# Reading a minibinder interface on PurS

The starting design is a 94-residue helical minibinder against PurS, a subunit of phosphoribosylformylglycinamidine synthase. All structures and changes in binding described here are computational predictions, with no measurement to confirm them.

Target sequence: MTGYTATVTVRLKHGVLDPEAETTQQALERLGFELEDLRSADRFEIDLEAESAEDARERADEMAERLLANPTIHDYDVEVDER

Starting design: GEKMEKKELKEKLLEAIRNGDKDEFDFFYVKFRKLKRDFLIALYNGSEELAYEAIKEAVKNIVKDEEGKEYEDVYYEVFEEIYEEVKEKYEKNR

Computed backbone of the complex, before any changes:
């Protein structure tokens, strides 16, 4: 068993409007910042023990599919690093 | 373990959602919190289809882990009621 950190990043699918991101952008513009667009994402850093990086990735993929993301409205990425 | 009646389960799930009942912590409560955010996104995008598909996905995952396929209709009823509540508030605040 080896320790890994799986980083799962969850964001809205392309073309889905994010009201919180739009509100945040407007607030930044009111504060005087100039920006063209703002997008946000959820980031989960998960420490786990696995037999391999591939095993850790499969487990993180399952976590995302089952709970962290909804494939109807989200895309996600997984990065795995050995600890 | 005695199995819970569907009416009792529905009441417990709704109570957990509305009052934050700590006795109902599981996939259901976490899914509810995430799904409420998805409902608001769907409404903002003008797509009830996104909301109903999100409900379908959430129920699918709950019944898979809880061995509760016989309660699938209860989970649909609960999430659909919550969606209607979110939609009503959203429309009042537009």
């Amino acid at each position: 068993m080896t320790g890994y950190t799986a980083t799962v990043t969850v964001r809205l699918k392309h073309g889905v409007l994010d009201p919180e991101a739009e509100t945040t952008q407007q607030a930044l513009e009111r504060l005087g910042f100039e920006l063209e667009d703002l997008r946000s994402a959820d980031r989960f850093e998960i420490d786990l023990e696995a037999e391999s990086a591939e095993d850790a990735r499969e487990r993180a993929d399952e976590m995302a599919e089952r709970l962290l993301a909804n494939p109807t409205i989200h895309d996600y990425d997984v990065e795995v690093d050995e600890r | 373990g005695e199995k819970m009646e569907k009416k009792e389960l529905k009441e417990k799930l709704l109570e957990a959602i509305r009052n934050g009942d700590k006795d109902e912590f599981d996939f259901f409560y976490v899914k509810f919190r995430k799904l409420k955010r998805d409902f608001l996104i769907a409404l903002y995008n003008g797509s009830e289809e996104l909301a109903y598909e999100a409900i379908k996905e959430a129920v699918k995952n709950i019944v898979k882990d809880e061995e509760g396929k016989e309660y699938e209709d209860v989970y649909y009823e609960v999430f659909e009621e919550i969606y209607e509540e979110v939609k009503e508030k959203y429309e009042k605040n537009r």

Binder helix 2 runs from target Leu67, past target Asp42 and Ile73, to the target's Val16–Glu22 stretch. Binder helix 3 lies along target Arg66 and the Asn70–Thr72 loop. Each variant is built on and compared with the best design so far, called the template. Mutations always refer to the binder.

## Lys31→Ala, Tyr44→His and Glu53→Lys

In binder helix 2, Lys31 hydrogen-bonds to the target's Arg66 backbone and rests on its Leu67, while Tyr44 covers target Leu17, Pro19 and Glu22, hydrogen-bonding to the last. Binder Glu53, in helix 3, touches target Thr72.

The variant is expected to reduce affinity and is set aside. It yields no reliable bound model, and the three effects cannot be separated.

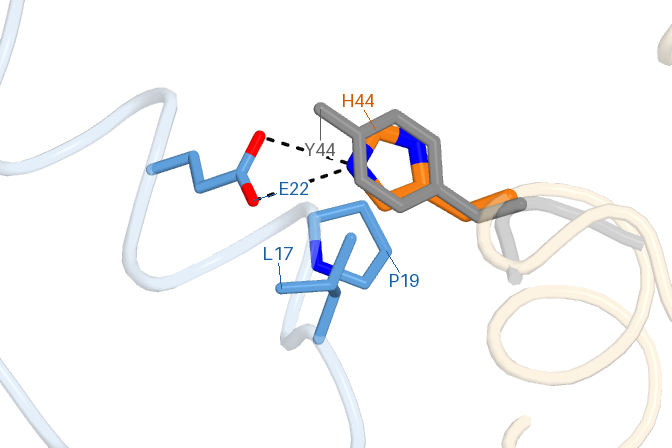
Tyr44→His beside target Leu17, Pro19 and Glu22, with the old side chain gray, the new one orange and target residues blue. These views use one predicted model apiece and draw its polar contacts as dashes; the text goes by what most predictions agree on, which may be fewer bonds.

## Phe27→Glu, Arg37→Leu and Leu50→Arg

Binder Phe27 packs against target Leu67, binder Arg37 forms a salt bridge with target Asp42, and binder Leu50 grazes target Thr72.

This combination is expected to reduce affinity sharply, so the template stays. No dependable pose emerges, but replacing two hydrophobic residues with charges while removing a salt bridge plausibly harms several patches.

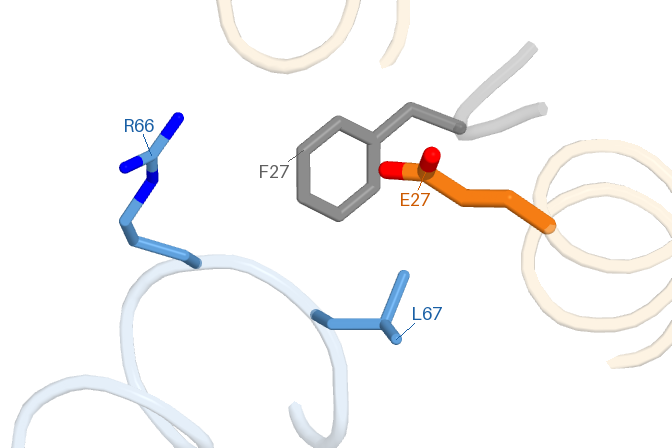
Phe27→Glu near target Arg66 and Leu67.

## Tyr44→Lys

This mutation replaces only the binder ring lying over target Leu17, Pro19 and Glu22.

Lysine is expected to reduce affinity and is not kept. The pose is uncertain. Lysine could pair with the glutamate, but a flexible chain probably substitutes poorly for a flat ring.

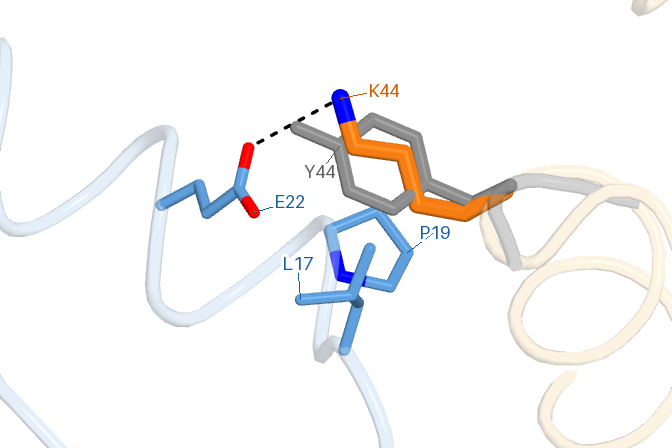
Tyr44→Lys with target Leu17, Pro19 and Glu22.

## Tyr44→Ile

The same tyrosine, hydrogen-bonded to target Glu22, now gives way to a branched hydrocarbon.

The change is expected to reduce affinity greatly, and tyrosine stays. Again the model finds no convincing placement. Isoleucine has neither a ring nor a side-chain hydrogen-bond donor, suggesting that hydrophobicity alone is insufficient.

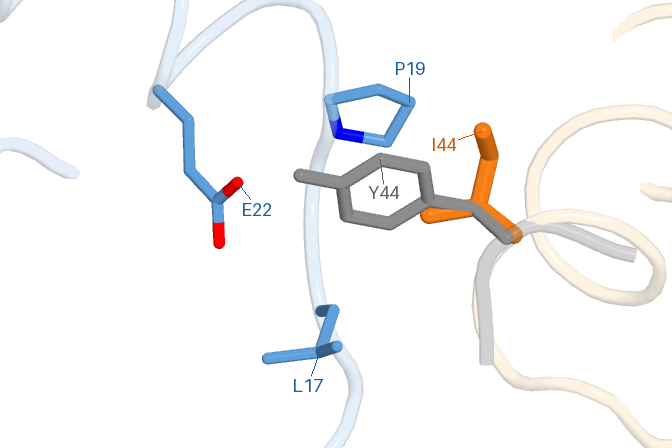
Tyr44→Ile with target Leu17, Pro19 and Glu22.

## Ile41→Thr and Arg94→Gln

Binder Ile41, in helix 2, packs against target Leu12 and Ile73. Arg94, the binder's last residue, has no steady target contact.

The pair is expected to enhance affinity and becomes the template. Thr41 keeps both contacts and adds target Pro19, while binder Arg37 gains a salt bridge to target Glu20. Gln94 stays off the interface. The smaller threonine may let the helix settle closer, though neither mutation is tested alone.

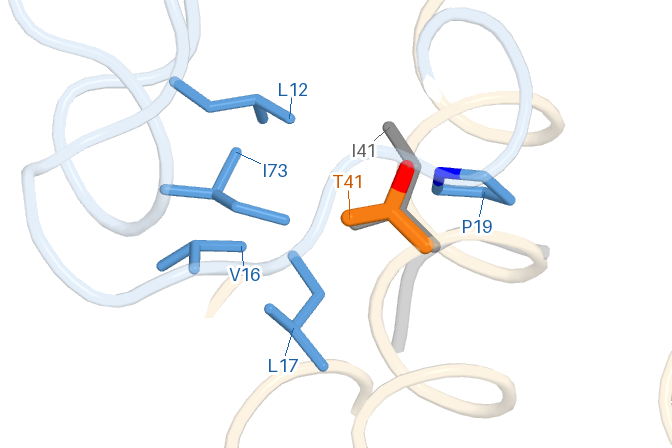
Ile41→Thr among target Leu12, Val16, Leu17, Pro19 and Ile73.

## Glu53→Lys

In the new template, binder Glu53 hydrogen-bonds through its backbone to target Thr72.

Reversing its charge is expected to reduce affinity, so glutamate remains. Lys53 touches the threonine without that bond, and binder Glu57 no longer sits near the like-charged target Glu65. A small shift of helix 3 may be responsible, but these contacts explain little.

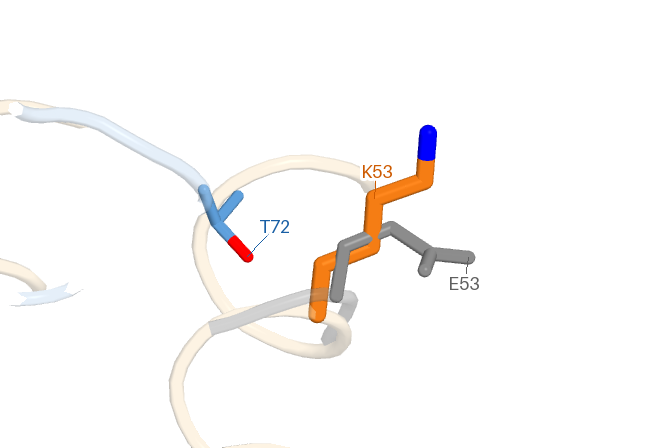
Glu53→Lys beside target Thr72.

## Asp38→Gln

Binder Asp38, in helix 2, now packs against target Ile73 and hydrogen-bonds to target His74.

Glutamine is expected to reduce affinity and is dropped. It touches target Asn70, Ile73 and His74, but its hydrogen bond goes to Asn70. The short, charged aspartate probably suits the histidine better: more contacts need not mean a better fit.

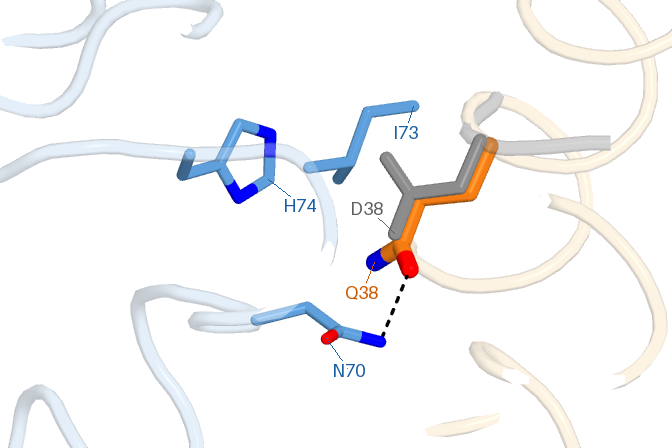
Asp38→Gln with target Asn70, Ile73 and His74.

## Leu50→Ile and Ala54→Val

In binder helix 3, Leu50 rests on target Ile73, and the Ala54 backbone hydrogen-bonds to target Asn70.

Together these are expected to reduce affinity, leaving the template unchanged. Val54 keeps the bond and packs against target Asn70, Thr72 and Ile73, but Ile50 only brushes the latter two, and binder Thr41 loses target Ile73. The added bulk or altered branching may displace neighboring contacts.

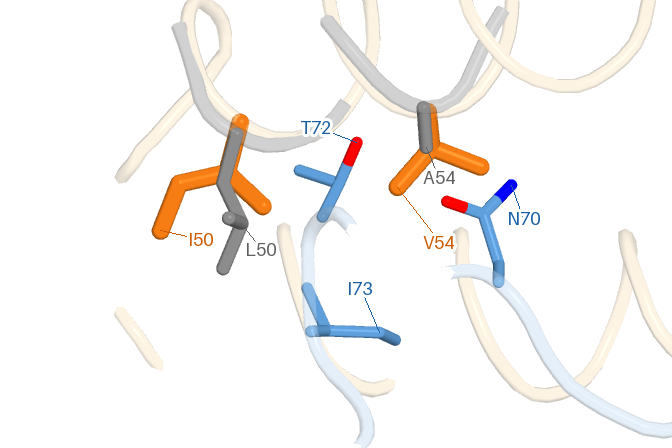
Ala54→Val and Leu50→Ile against target Asn70, Thr72 and Ile73.

## Tyr44→Leu, Leu50→Ser and Ala54→Leu

These mutations alter the binder's ring over target Leu17, Pro19 and Glu22, its leucine on target Ile73, and its alanine beside target Asn70.

The trio is expected to reduce affinity severely and is discarded. No trustworthy pose results; ring loss, reduced packing and crowding could each contribute.

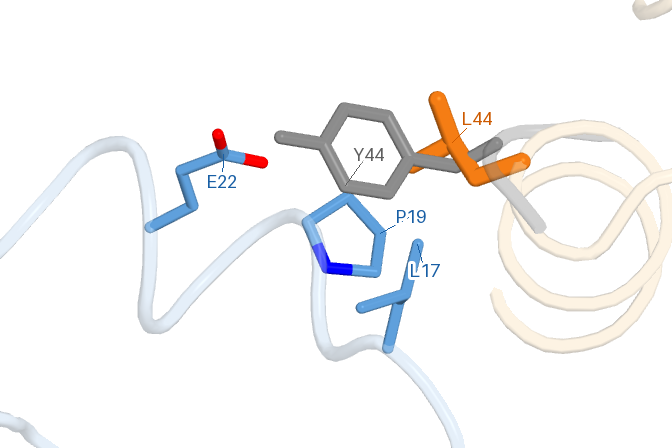
Tyr44→Leu with target Leu17, Pro19 and Glu22.

## Arg37→Ala and Ala54→Met

Binder Arg37 bridges target Glu20 and Asp42, while binder Ala54 makes its backbone bond to target Asn70.

This variant is expected to reduce affinity substantially and is not retained. Ala37 loses both salt bridges, and Met54 packs against target Thr72 and Ile73 without the backbone bond. Binder Asp38 switches its hydrogen bond from target His74 to Asn70, and binder Thr41 leaves target Pro19. Lost charge pairing and crowding are both plausible causes.

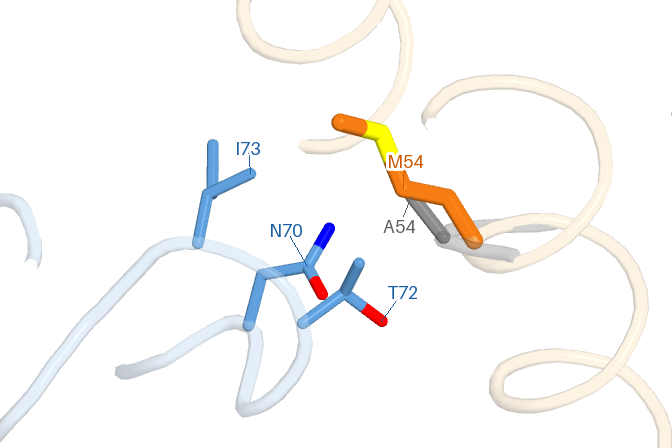
Ala54→Met beside target Asn70, Thr72 and Ile73.

## Tyr83→Phe

Binder Tyr83 sits in helix 4, with no steady target contact.

Removing its hydroxyl is expected to enhance affinity, and the mutation joins the template. Phe83 also stays clear of the target, although binder Glu57 no longer lies close to target Glu65. Altered packing within the binder might ease that repulsion, but the contacts do not establish a cause.

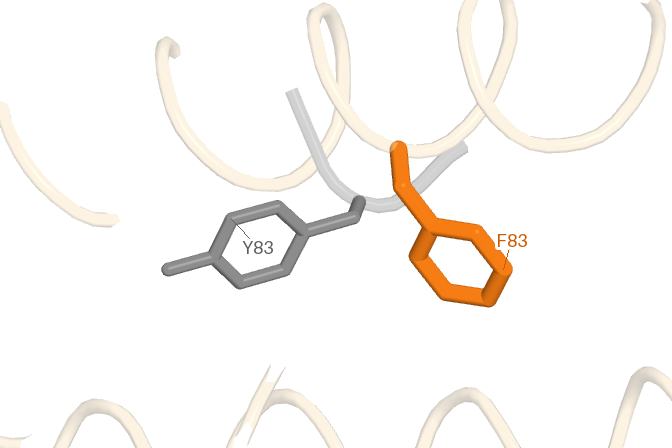
Tyr83→Phe, with no target residue close enough to draw.

## Asp26→Pro, Glu57→Gln and Asn61→Thr

Binder Asp26, in helix 2, makes no lasting target contact. In binder helix 3, Glu57 packs against target Asn70 and Pro71, while Asn61 hydrogen-bonds to the target's Glu65 backbone and touches its Arg66.

The set is expected to enhance affinity, and all three are carried forward. Gln57 preserves the packing, Thr61 only skims target Glu65 and Arg66, and Pro26 stays off the interface. Neutral glutamine may suit the neighborhood of the acidic target Glu65, but no single mutation can be credited.

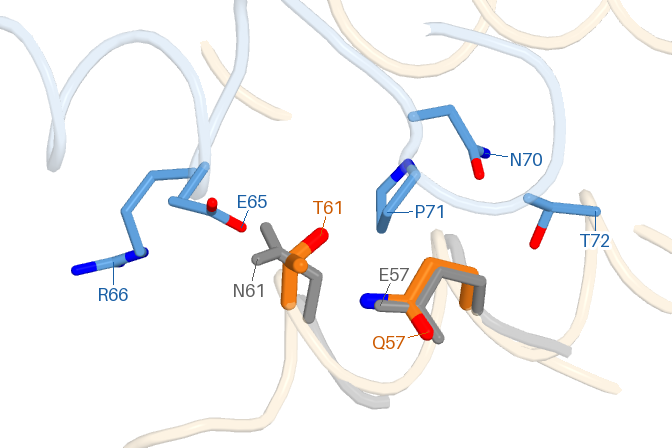
Glu57→Gln and Asn61→Thr near target Glu65, Arg66, Asn70, Pro71 and Thr72.

## Tyr44→His

Binder Tyr44 still covers target Leu17 and Pro19 and hydrogen-bonds to target Glu22.

Histidine, now tried alone, is expected to leave affinity about the same, so tyrosine stays. His44 retains the leucine and proline packing and the hydrogen bond. Considered alongside lysine and isoleucine, this suggests that the site favors a ring bearing a donor.

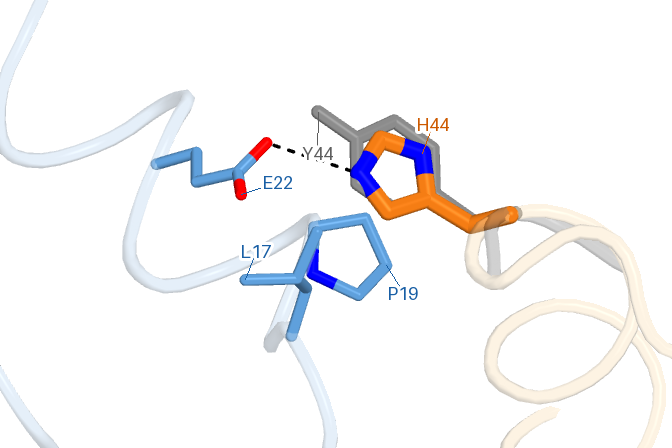
Tyr44→His with target Leu17, Pro19 and Glu22.

## Phe39→Ile and Val86→Ile

Neither binder Phe39, in helix 2, nor Val86, in helix 4, steadily touches the target.

Affinity is expected to change little, and the pair is not adopted. Both isoleucines remain outside the interface, which probably explains their tolerance. Binder Glu53 picks up a backbone bond to target Thr72 without evident benefit.

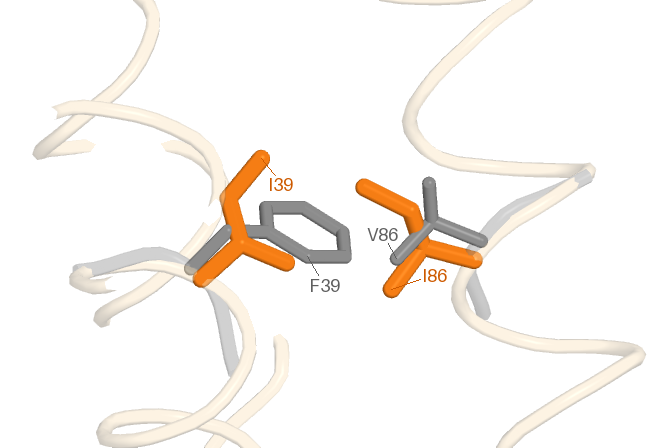
Phe39→Ile and Val86→Ile, with no target residue near enough to show.

## Lys31→Ile and Lys34→His

Both binder lysines pack against target Leu67, and Lys31 also hydrogen-bonds to the target's Arg66 backbone.

Replacing them is expected to reduce affinity markedly, so both stay. The new residues scarcely reach the leucine, and binder Phe27 loses it too. Binder Asp38 trades target His74 for Asn70, binder Thr41 loses target Ile73, and binder Thr61 gains a bond to the target's Arg66 backbone. The long lysine stems probably help seat helix 2.

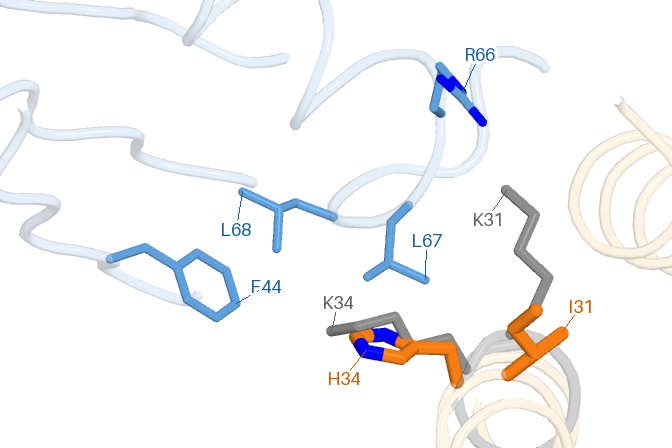
Lys31→Ile and Lys34→His near target Phe44, Arg66, Leu67 and Leu68.

## Lys34→Leu and Arg37→Lys

Binder Lys34 lies on target Leu67, and binder Arg37 pairs with target Glu20 and Asp42.

The variant is expected to reduce affinity, and the template stands. Leu34 keeps its packing, but Lys37 makes only glancing contact with the two acids. Arginine's longer reach and broad guanidinium group probably matter, although its replacement is not isolated.

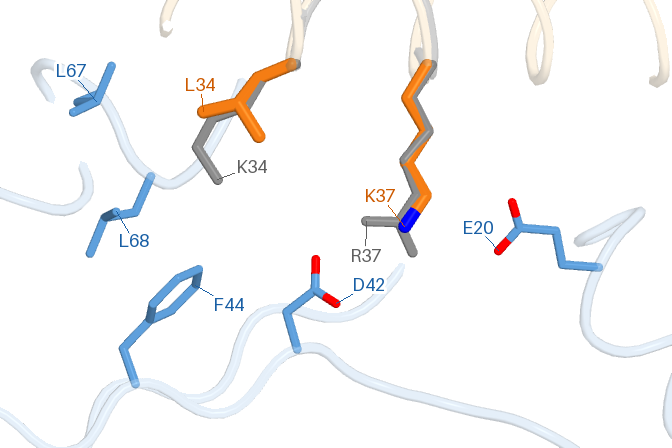
Arg37→Lys and Lys34→Leu with target Glu20, Asp42, Phe44, Leu67 and Leu68.

## The resulting design

The best design carries Asp26→Pro, Ile41→Thr, Glu57→Gln, Asn61→Thr, Tyr83→Phe and Arg94→Gln. Its interface is confidently modelled, and the mutations together are expected to enhance affinity greatly over the start.

Final sequence: GEKMEKKELKEKLLEAIRNGDKDEFPFFYVKFRKLKRDFLTALYNGSEELAYEAIKQAVKTIVKDEEGKEYEDVYYEVFEEIFEEVKEKYEKNQ

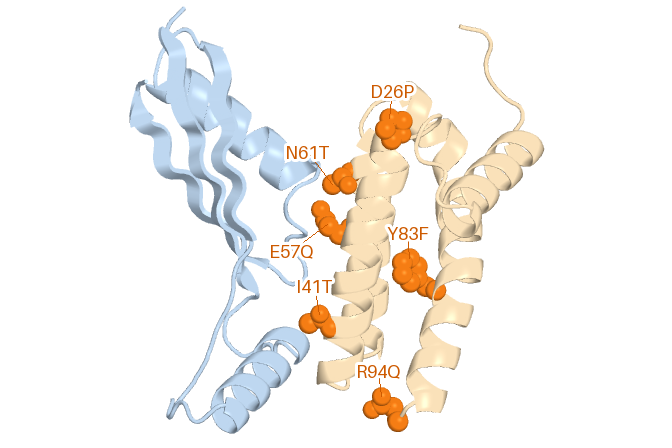
The final complex, with the target pale blue, the binder pale orange and side chains that differ from the start as orange spheres.

## What PurS wants from a binder

Along binder helix 2, the predictions favor hydrophobic Phe27 and Val30, with long lysines at 31 and 34, around target Leu67. They favor Arg37 between target Glu20 and Asp42, Asp38 at target His74, and compact Thr41 against target Leu12, Pro19 and Ile73. Binder position 44 suits tyrosine or histidine, a ring that can hydrogen-bond to target Glu22, while neighboring Asn45 bonds to the target's Leu17 backbone.

Along binder helix 3, the favored arrangement sets Leu50, small Ala54 and neutral Gln57 against the target's Asn70–Ile73 loop. Several of these preferences rest on combined mutations and remain tentative.

The predictions disfavor lysine or aliphatic residues at binder position 44, glutamine at 38 and lysine at 53. Every variant that replaces binder Arg37 or enlarges Ala54 also fares worse, though always with other mutations present.